Client: Which surface of the target does this nanobody cover? The target is the UPF0102 protein Cha6605_3399, from Cyanophyceae.

Target sequence: MNTGKQGEEVVAQWLTHRGGKILHHRWRWKRGEIDLIAIEADTLLFIEVKTRNRANWDADGLLAITPQKQATIVRSAELFLLKYPHLSEYPCRFDVAIVRHQPIDRSIVGIPLQIVTDLTTDERWLLLDYITSAFDGV

Starting nanobody: QLQLVESGGGLVQAGGSLRLSCTASGSTFRMGWFRQGPGKEREFVASIFWLVGGTYYVDSVKGRFTISRDNAKNTLYLQMNSLKSEDTAVYYCAAKASFSSPKFDHWGKGTRVTVSS

Computed backbone of the complex, before any changes:
């Protein structure tokens, strides 16, 4: 089961549908890594994708990013801008996407922002929330 | 409120050296040096990504100037060697305080560097 990659895909589709442009999926360079990088409305987005399934769902998915993980993402964003210096003129933002992974026959509670279904495994990924400016890079 | 205080300017003979310092009152994403010579527009000199240490220089100072930082002291440096009369300027410390800033948006008051021939 490839829950991380499909979780990123549902976020990428949602961003694309609202006019965003995906620059990188699972960007890696040196020791930096970022789940998803996009441009939307002249803002460079560094996106952490949190995929939850039944076993690891908590009541407040908003608290999923530890200070250590935030620092790691910030370092990765600096490495990205070092590699692509022409992008350093964009305002940047750190966002978090909350994705649920569940079987296709399970009821959907609420209105997800986006759904991706894999009919070969009878599973789907629901973009439940997208938190803009989830933390500061400083 | 992020504040930047430069020091280390002065009068120096051509071919000499000078080291500028800039102390920041808080965290920053990227810092740099700009300068404004007599009758000229302010121009970029050098910058450094604060966490990872990557640097960039304008071509006219490459090989002569070195930007560096001390994260523990929140201090930015510019080592200026082989100074020329055209390096005469007021040097400004600048910062992007956060990733959300599109430009250098915090500025010091500047420190004057005069290179005599």
């Amino acid at each position: 089961m490839n829950t991380g990659k499909q979780g990123e895909e549902v976020v990428a589709q949602w961003l694309t549908h609202r006019g965003g442009k995906i620059l990188h999926h699972r960007w890696r360079w040196k020791r930096g890594e970022i789940d998803l990088i996009a441009i939307e409305a002249d803002t460079l987005l560094f996106i952490e994708v949190k995929t939850r399934n039944r076993a690891n769902w908590d009541a407040d998915g908003l608290l999923a990013i530890t200070p250590q993980k935030q620092a790691t993402i910030v370092r990765s964003a600096e490495l990205f801008l070092l590699k692509y210096p022409h992008l350093s003129e964009y305002p940047c933002r750190f966002d978090v996407a909350i994705v649920r992974h569940q079987p296709i026959d399970r009821s959907i509670v609420g209105i997800p922002l986006q759904i991706v279904t894999d009919l070969t495994t009878d599973e789907r990924w629901l973009l439940l929330d997208y938190i803009t400016s989830a933390f500061d890079g400083v | 409120q992020l504040q930047l205080v430069e020091s280390g300017g002065g009068l120096v003979q051509a071919g000499g050296s000078l080291r500028l310092s800039c102390t920041a009152s808080g965290s920053t994403f990227r810092m740099g040096w700009f300068r404004q010579g007599p009758g000229k527009e302010r121009e970029f000199v050098a910058s450094i990504f604060w966490l990872v240490g990557g640097t960039y220089y304008v071509d006219s100072v490459k090989g002569r100037f070195t930007i560096s930082r001390d994260n523990a002291k929140n201090t930015l440096y510019l080592q200026m060697n082989s100074l020329k009369s055209e390096d005469t300027a007021v040097y400004y410390c600048a910062a992007k305080a956060s990733f959300s800033s599109p430009k250098f948006d915090h500025w010091g008051k500047g420190t004057r560097v005069t290179v005599s021939s």

Consultant: It covers a helix face running from V74 to L82, the neighbouring strand residues C92 and F94, a loop around S88, and the C-terminal tail. The nanobody's second binding loop, CDR2, lies against the helix, while F99 in CDR3 reaches between helix and strand. Numbering is sequential along each chain and follows no antibody scheme. Every structure and binding effect here is computed, and none is measured.

Client: What does the CDR2 swap V52Y do?

Consultant: It comes out behind the starting design in the prediction. The binder's V52 rests against target R75, E78 and L79, and its backbone hydrogen-bonds to E78. The tyrosine variant cannot be placed reliably, so it is only an inference that the ring is too bulky for this spot.

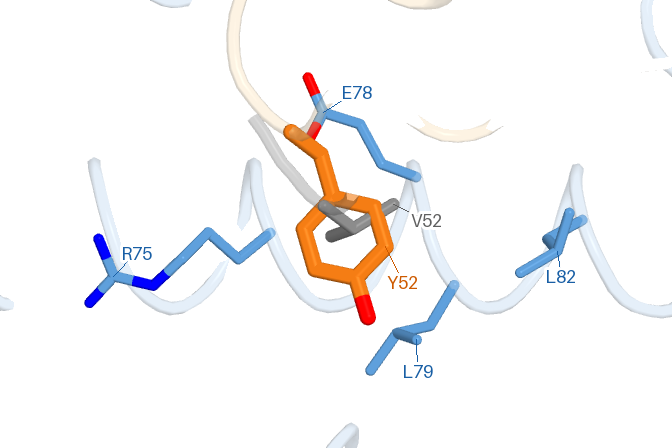
V52Y beside target R75, E78, L79 and L82, with the old side chain gray, the new one orange and target residues blue. Only one of the repeated predictions is pictured each time, with dashes for its possible hydrogen bonds; the text counts only contacts that most of the models share.

Client: And S98M, in CDR3?

Consultant: Predicted binding is weaker than for the start. The serine only grazes target V138, and the methionine variant has no dependable pose. So slight an original contact does not explain the loss.

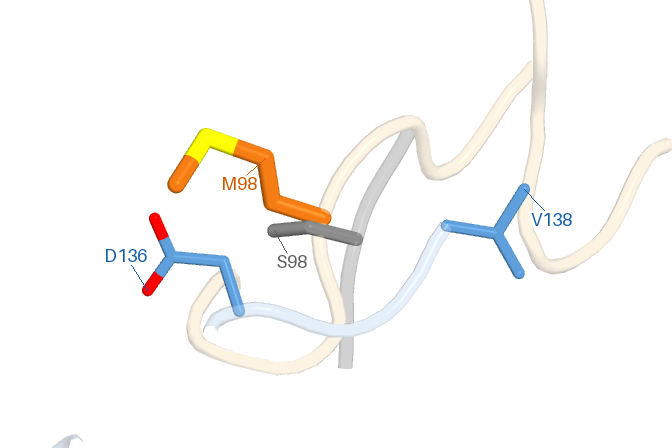
S98M near target D136 and V138.

Client: How does S27I+F99R fare?

Consultant: It is inferior to the start by the score. In CDR1, S27 lies against target V138, while F99 nestles among target V74, A77, E78, L81, C92, F94 and G137. Burying a charge in that largely nonpolar pocket is probably costly, but the variant's placement is uncertain and either swap could contribute.

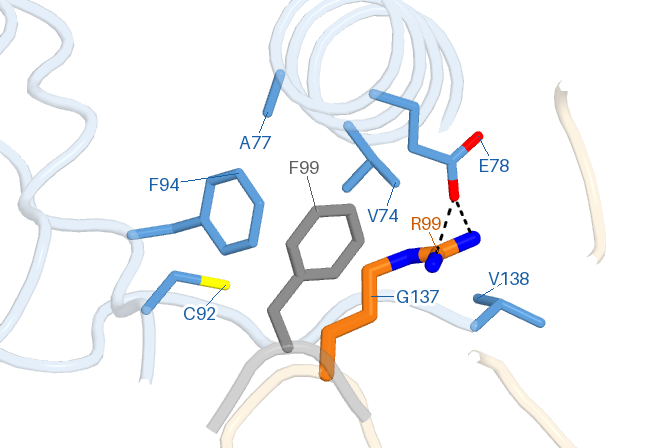
F99R among target V74, A77, E78, C92 and F94.

Client: What about L51Y, back in CDR2?

Consultant: The modelled interaction gets weaker, so the start remains the current lead. The leucine touches target V74 and E78 and makes a backbone hydrogen bond to E78. No trustworthy pose emerges with tyrosine, whose rigid ring may fit poorly against the helix.

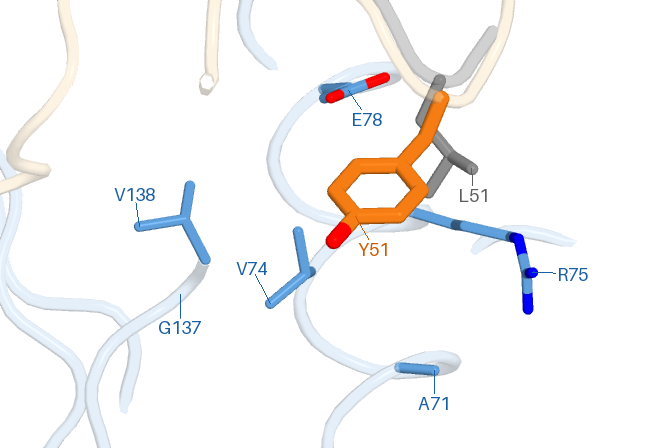
L51Y with target A71, V74, R75 and E78.

Client: What happens with L51V+P102G?

Consultant: The modelled interface improves, and this variant becomes the current lead. Valine keeps the backbone bond to target E78 and leans on R75 instead of V74. In CDR3, glycine gives up proline's packing against target P91 and only skims E89, Y90 and P91. A compact side chain may suit the helix, or glycine may let the loop relax; the two effects cannot be separated.

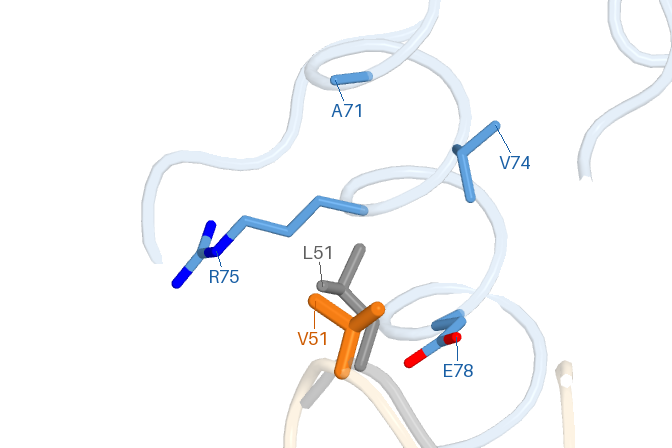
L51V against target A71, V74, R75 and E78.

Client: From that design, what does V51F+S98R give?

Consultant: It falls behind the current lead in the prediction. Arginine forms a salt bridge with target D136, which serine hardly reaches. Phenylalanine retains the contacts with target E78 but loses valine's packing on R75. That fits the idea that rings suit binder position 51 poorly, though neither swap is isolated. A new salt bridge does not guarantee an overall gain.

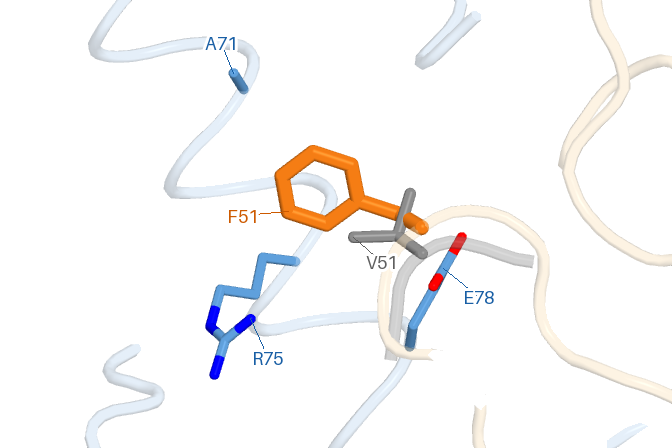
V51F beside target A71, R75 and E78.

Client: How about F49H, in CDR2?

Consultant: Predicted binding is much weaker. The phenylalanine lies across target E78, L81 and L82, and with histidine the binding arrangement is unresolved. A smaller, more polar ring plausibly covers those leucines less well.

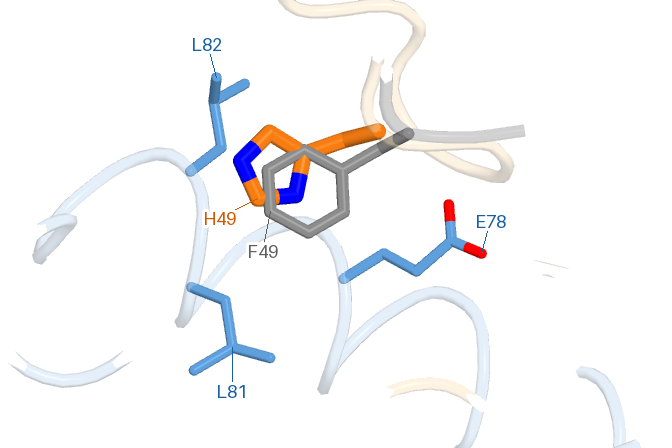
F49H laid onto the earlier design's pose, with target E78, L81 and L82.

Client: What is the result of R30L+G54F?

Consultant: The modelled interface deteriorates sharply. The binder's R30 hydrogen-bonds to target S88, which a leucine side chain cannot do. Its G54 just brushes target L82, and phenylalanine there could crowd the helix or restrict CDR2. With no reliable pose, both explanations stay tentative.

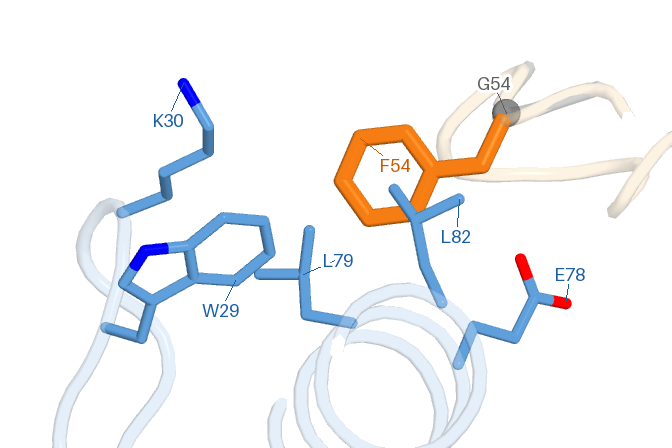
G54F laid onto the earlier design's pose, near target W29, K30, L79 and L82.

Client: And two CDR3 swaps together, F99M+G102K?

Consultant: That variant comes out far behind in the prediction. In the current lead, F99 fills the pocket and pairs its backbone with that of target C92, while G102 sits lightly by the target loop at P91. Flexible methionine may fill the space less well than a flat ring, but lysine could also be responsible, and the new contacts are uncertain.

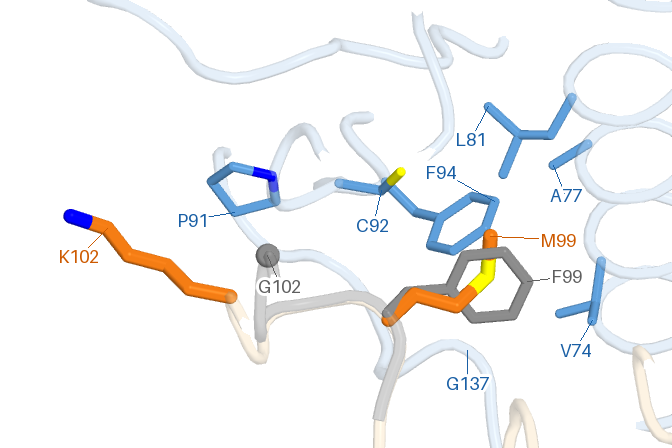
F99M+G102K with target V74, A77, P91, C92 and F94.

Client: Where does S27D+V52Y land?

Consultant: It is greatly inferior by the score. Aspartate puts a charge where serine meets nonpolar target V138, and tyrosine again replaces the valine lying on the helix. No convincing pose results. V52Y is unfavorable alone in the starting design, so it probably contributes, but the share due to S27D is unknown.

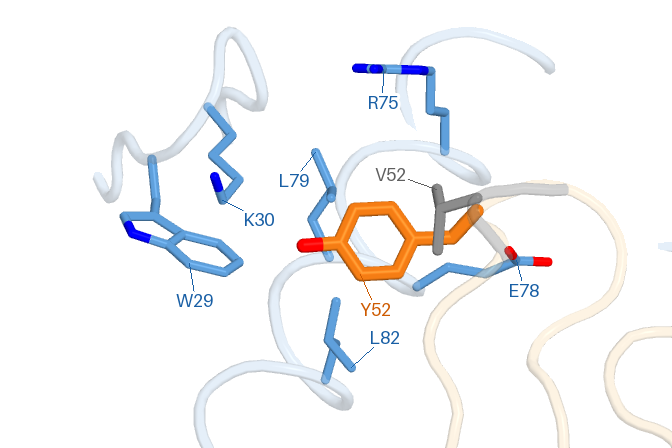
V52Y laid onto the earlier design's pose, beside target R75, E78, L79 and L82.

Client: What does W50Y+S100F do?

Consultant: The modelled interaction gets much weaker. The binder's W50 makes only glancing contact with target E78, as S100 does with target P91 and C92, and the variant cannot be positioned with confidence. These contacts leave the result unexplained, although either residue might help shape its own loop.

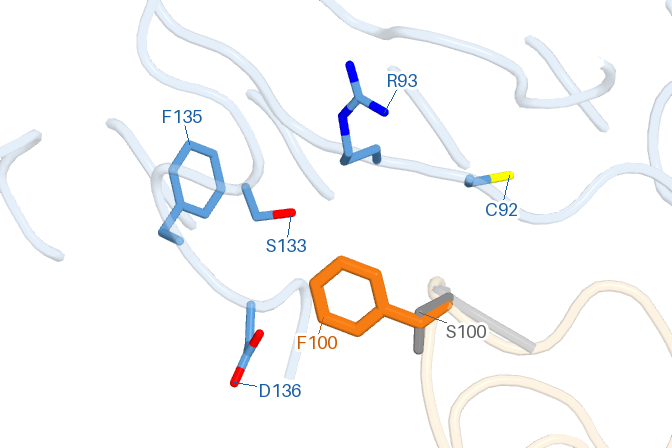
S100F near target C92, R93, S133, F135 and D136.

Client: How does S98T+F99R compare?

Consultant: Predicted binding is far weaker than for the current lead. Threonine is a modest change at the fringe, near target D136 and V138, whereas arginine replaces the ring in the pocket. The pose is again unreliable. Both variants carrying F99R lose ground, suggesting that the pocket disfavors charge, though neither tests that swap alone.

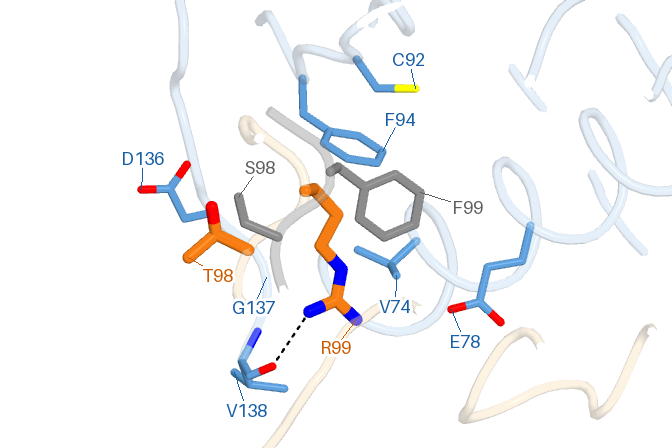
S98T+F99R with target V74, E78, C92, F94, D136 and V138.

Client: What about F49Y?

Consultant: It comes out far ahead in the prediction and becomes the current lead, keeping L51V+P102G. Tyrosine covers the same target residues as phenylalanine: E78, L81 and L82. The gain belongs to this one swap, yet the contacts do not account for it. The hydroxyl may suit a partly exposed edge while the ring preserves the packing, but no new hydrogen bond to the target appears.

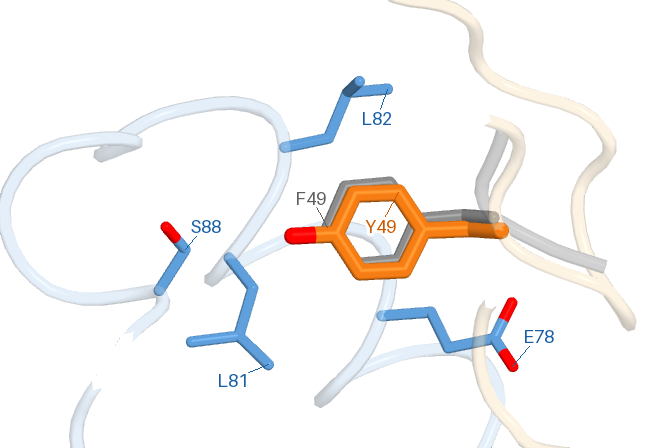
F49Y against target E78, L81, L82 and S88.

Client: What comes of S27W+Y56L?

Consultant: The modelled interface deteriorates. Tryptophan settles against target V138, which S27 only grazes in the current lead. However, Y56, at the end of CDR2, touches target L82 and P85 and hydrogen-bonds to the L82 backbone, whereas leucine holds no lasting contact. That loss may outweigh the added packing on the tail.

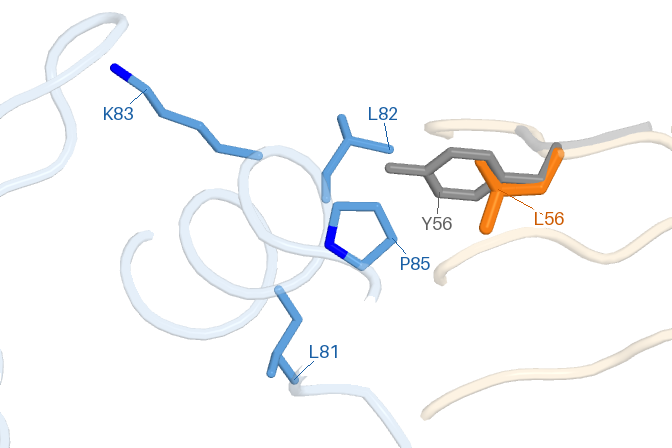
Y56L beside target L81, L82, K83 and P85.

Client: And F29Q+F99W?

Consultant: This variant is superior by the score and takes over as the current lead. Tryptophan keeps the backbone pairing with target C92 and most of phenylalanine's packing, though not with V138. It adds contact with target F46, E78 and L81, plus a hydrogen bond to the G137 backbone, presumably from its ring NH. In CDR1, glutamine gives up F29's packing on target L81 and only brushes E78, L81 and V138. Fuller occupation of the pocket is a plausible reason, but neither swap can take the credit alone.

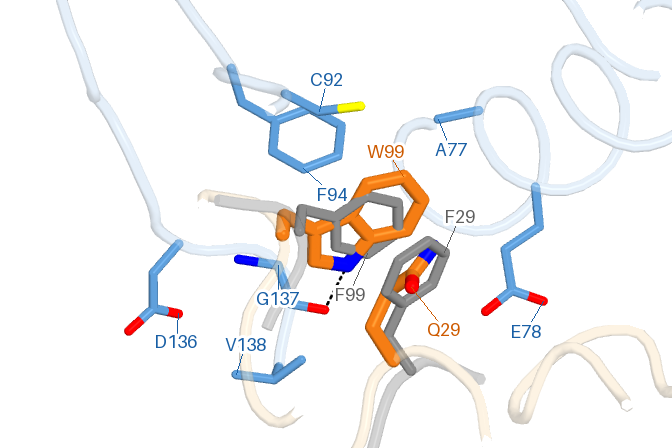
F29Q+F99W with target A77, E78, C92, F94 and G137.

Client: What does Y49R do?

Consultant: The modelled interaction becomes far weaker, and the current lead stands. Arginine might seem a partner for target E78, but it removes the ring covering L81 and L82, and no credible pose emerges. Together with F49H, this suggests that the patch prefers a broad, mostly nonpolar ring.

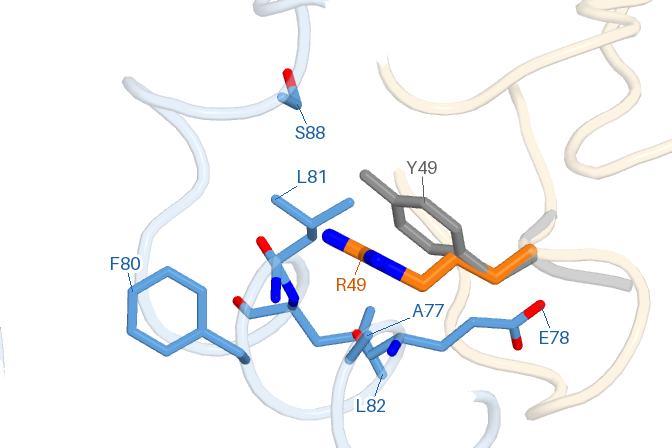
Y49R laid onto the earlier design's pose, with target E78, L81, L82 and S88.

Client: Which design is best overall?

Consultant: The one carrying F29Q+F49Y+L51V+F99W+P102G. Its predicted binding is much stronger than the start's, and its interface is modelled with confidence.

Final sequence: QLQLVESGGGLVQAGGSLRLSCTASGSTQRMGWFRQGPGKEREFVASIYWVVGGTYYVDSVKGRFTISRDNAKNTLYLQMNSLKSEDTAVYYCAAKASWSSGKFDHWGKGTRVTVSS

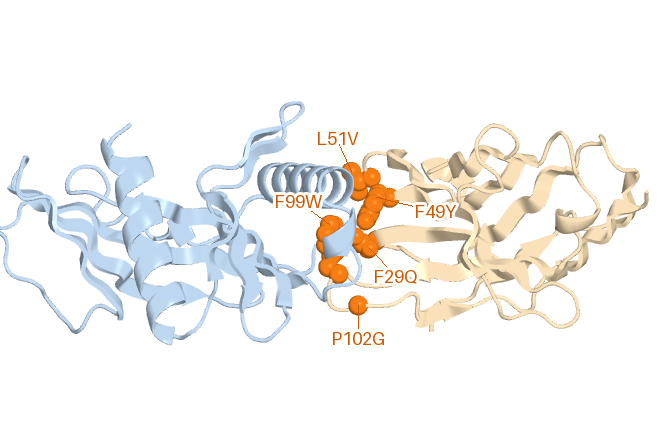
The whole final complex, with the target pale blue, the binder pale orange and side chains that differ from the start as orange spheres.

Client: So what does this target want from a binder?

Consultant: The predictions favor aromatic side chains at binder positions 49 and 99. Y49, the clearest single gain, covers target E78, L81 and L82. W99 fills the pocket between helix and strands and hydrogen-bonds to the backbones of target C92 and G137. They also favor compact valines at binder positions 51 and 52, whose backbones bond to target E78, and the best design retains K96, which donates a hydrogen bond to the target's S88 backbone.

They disfavor histidine or arginine at binder position 49, large rings at 51 or 52, and methionine at 98. With less certainty, because those swaps come in pairs, they also argue against arginine or methionine at 99, other replacements for S98, and giving up the binder's R30 or Y56.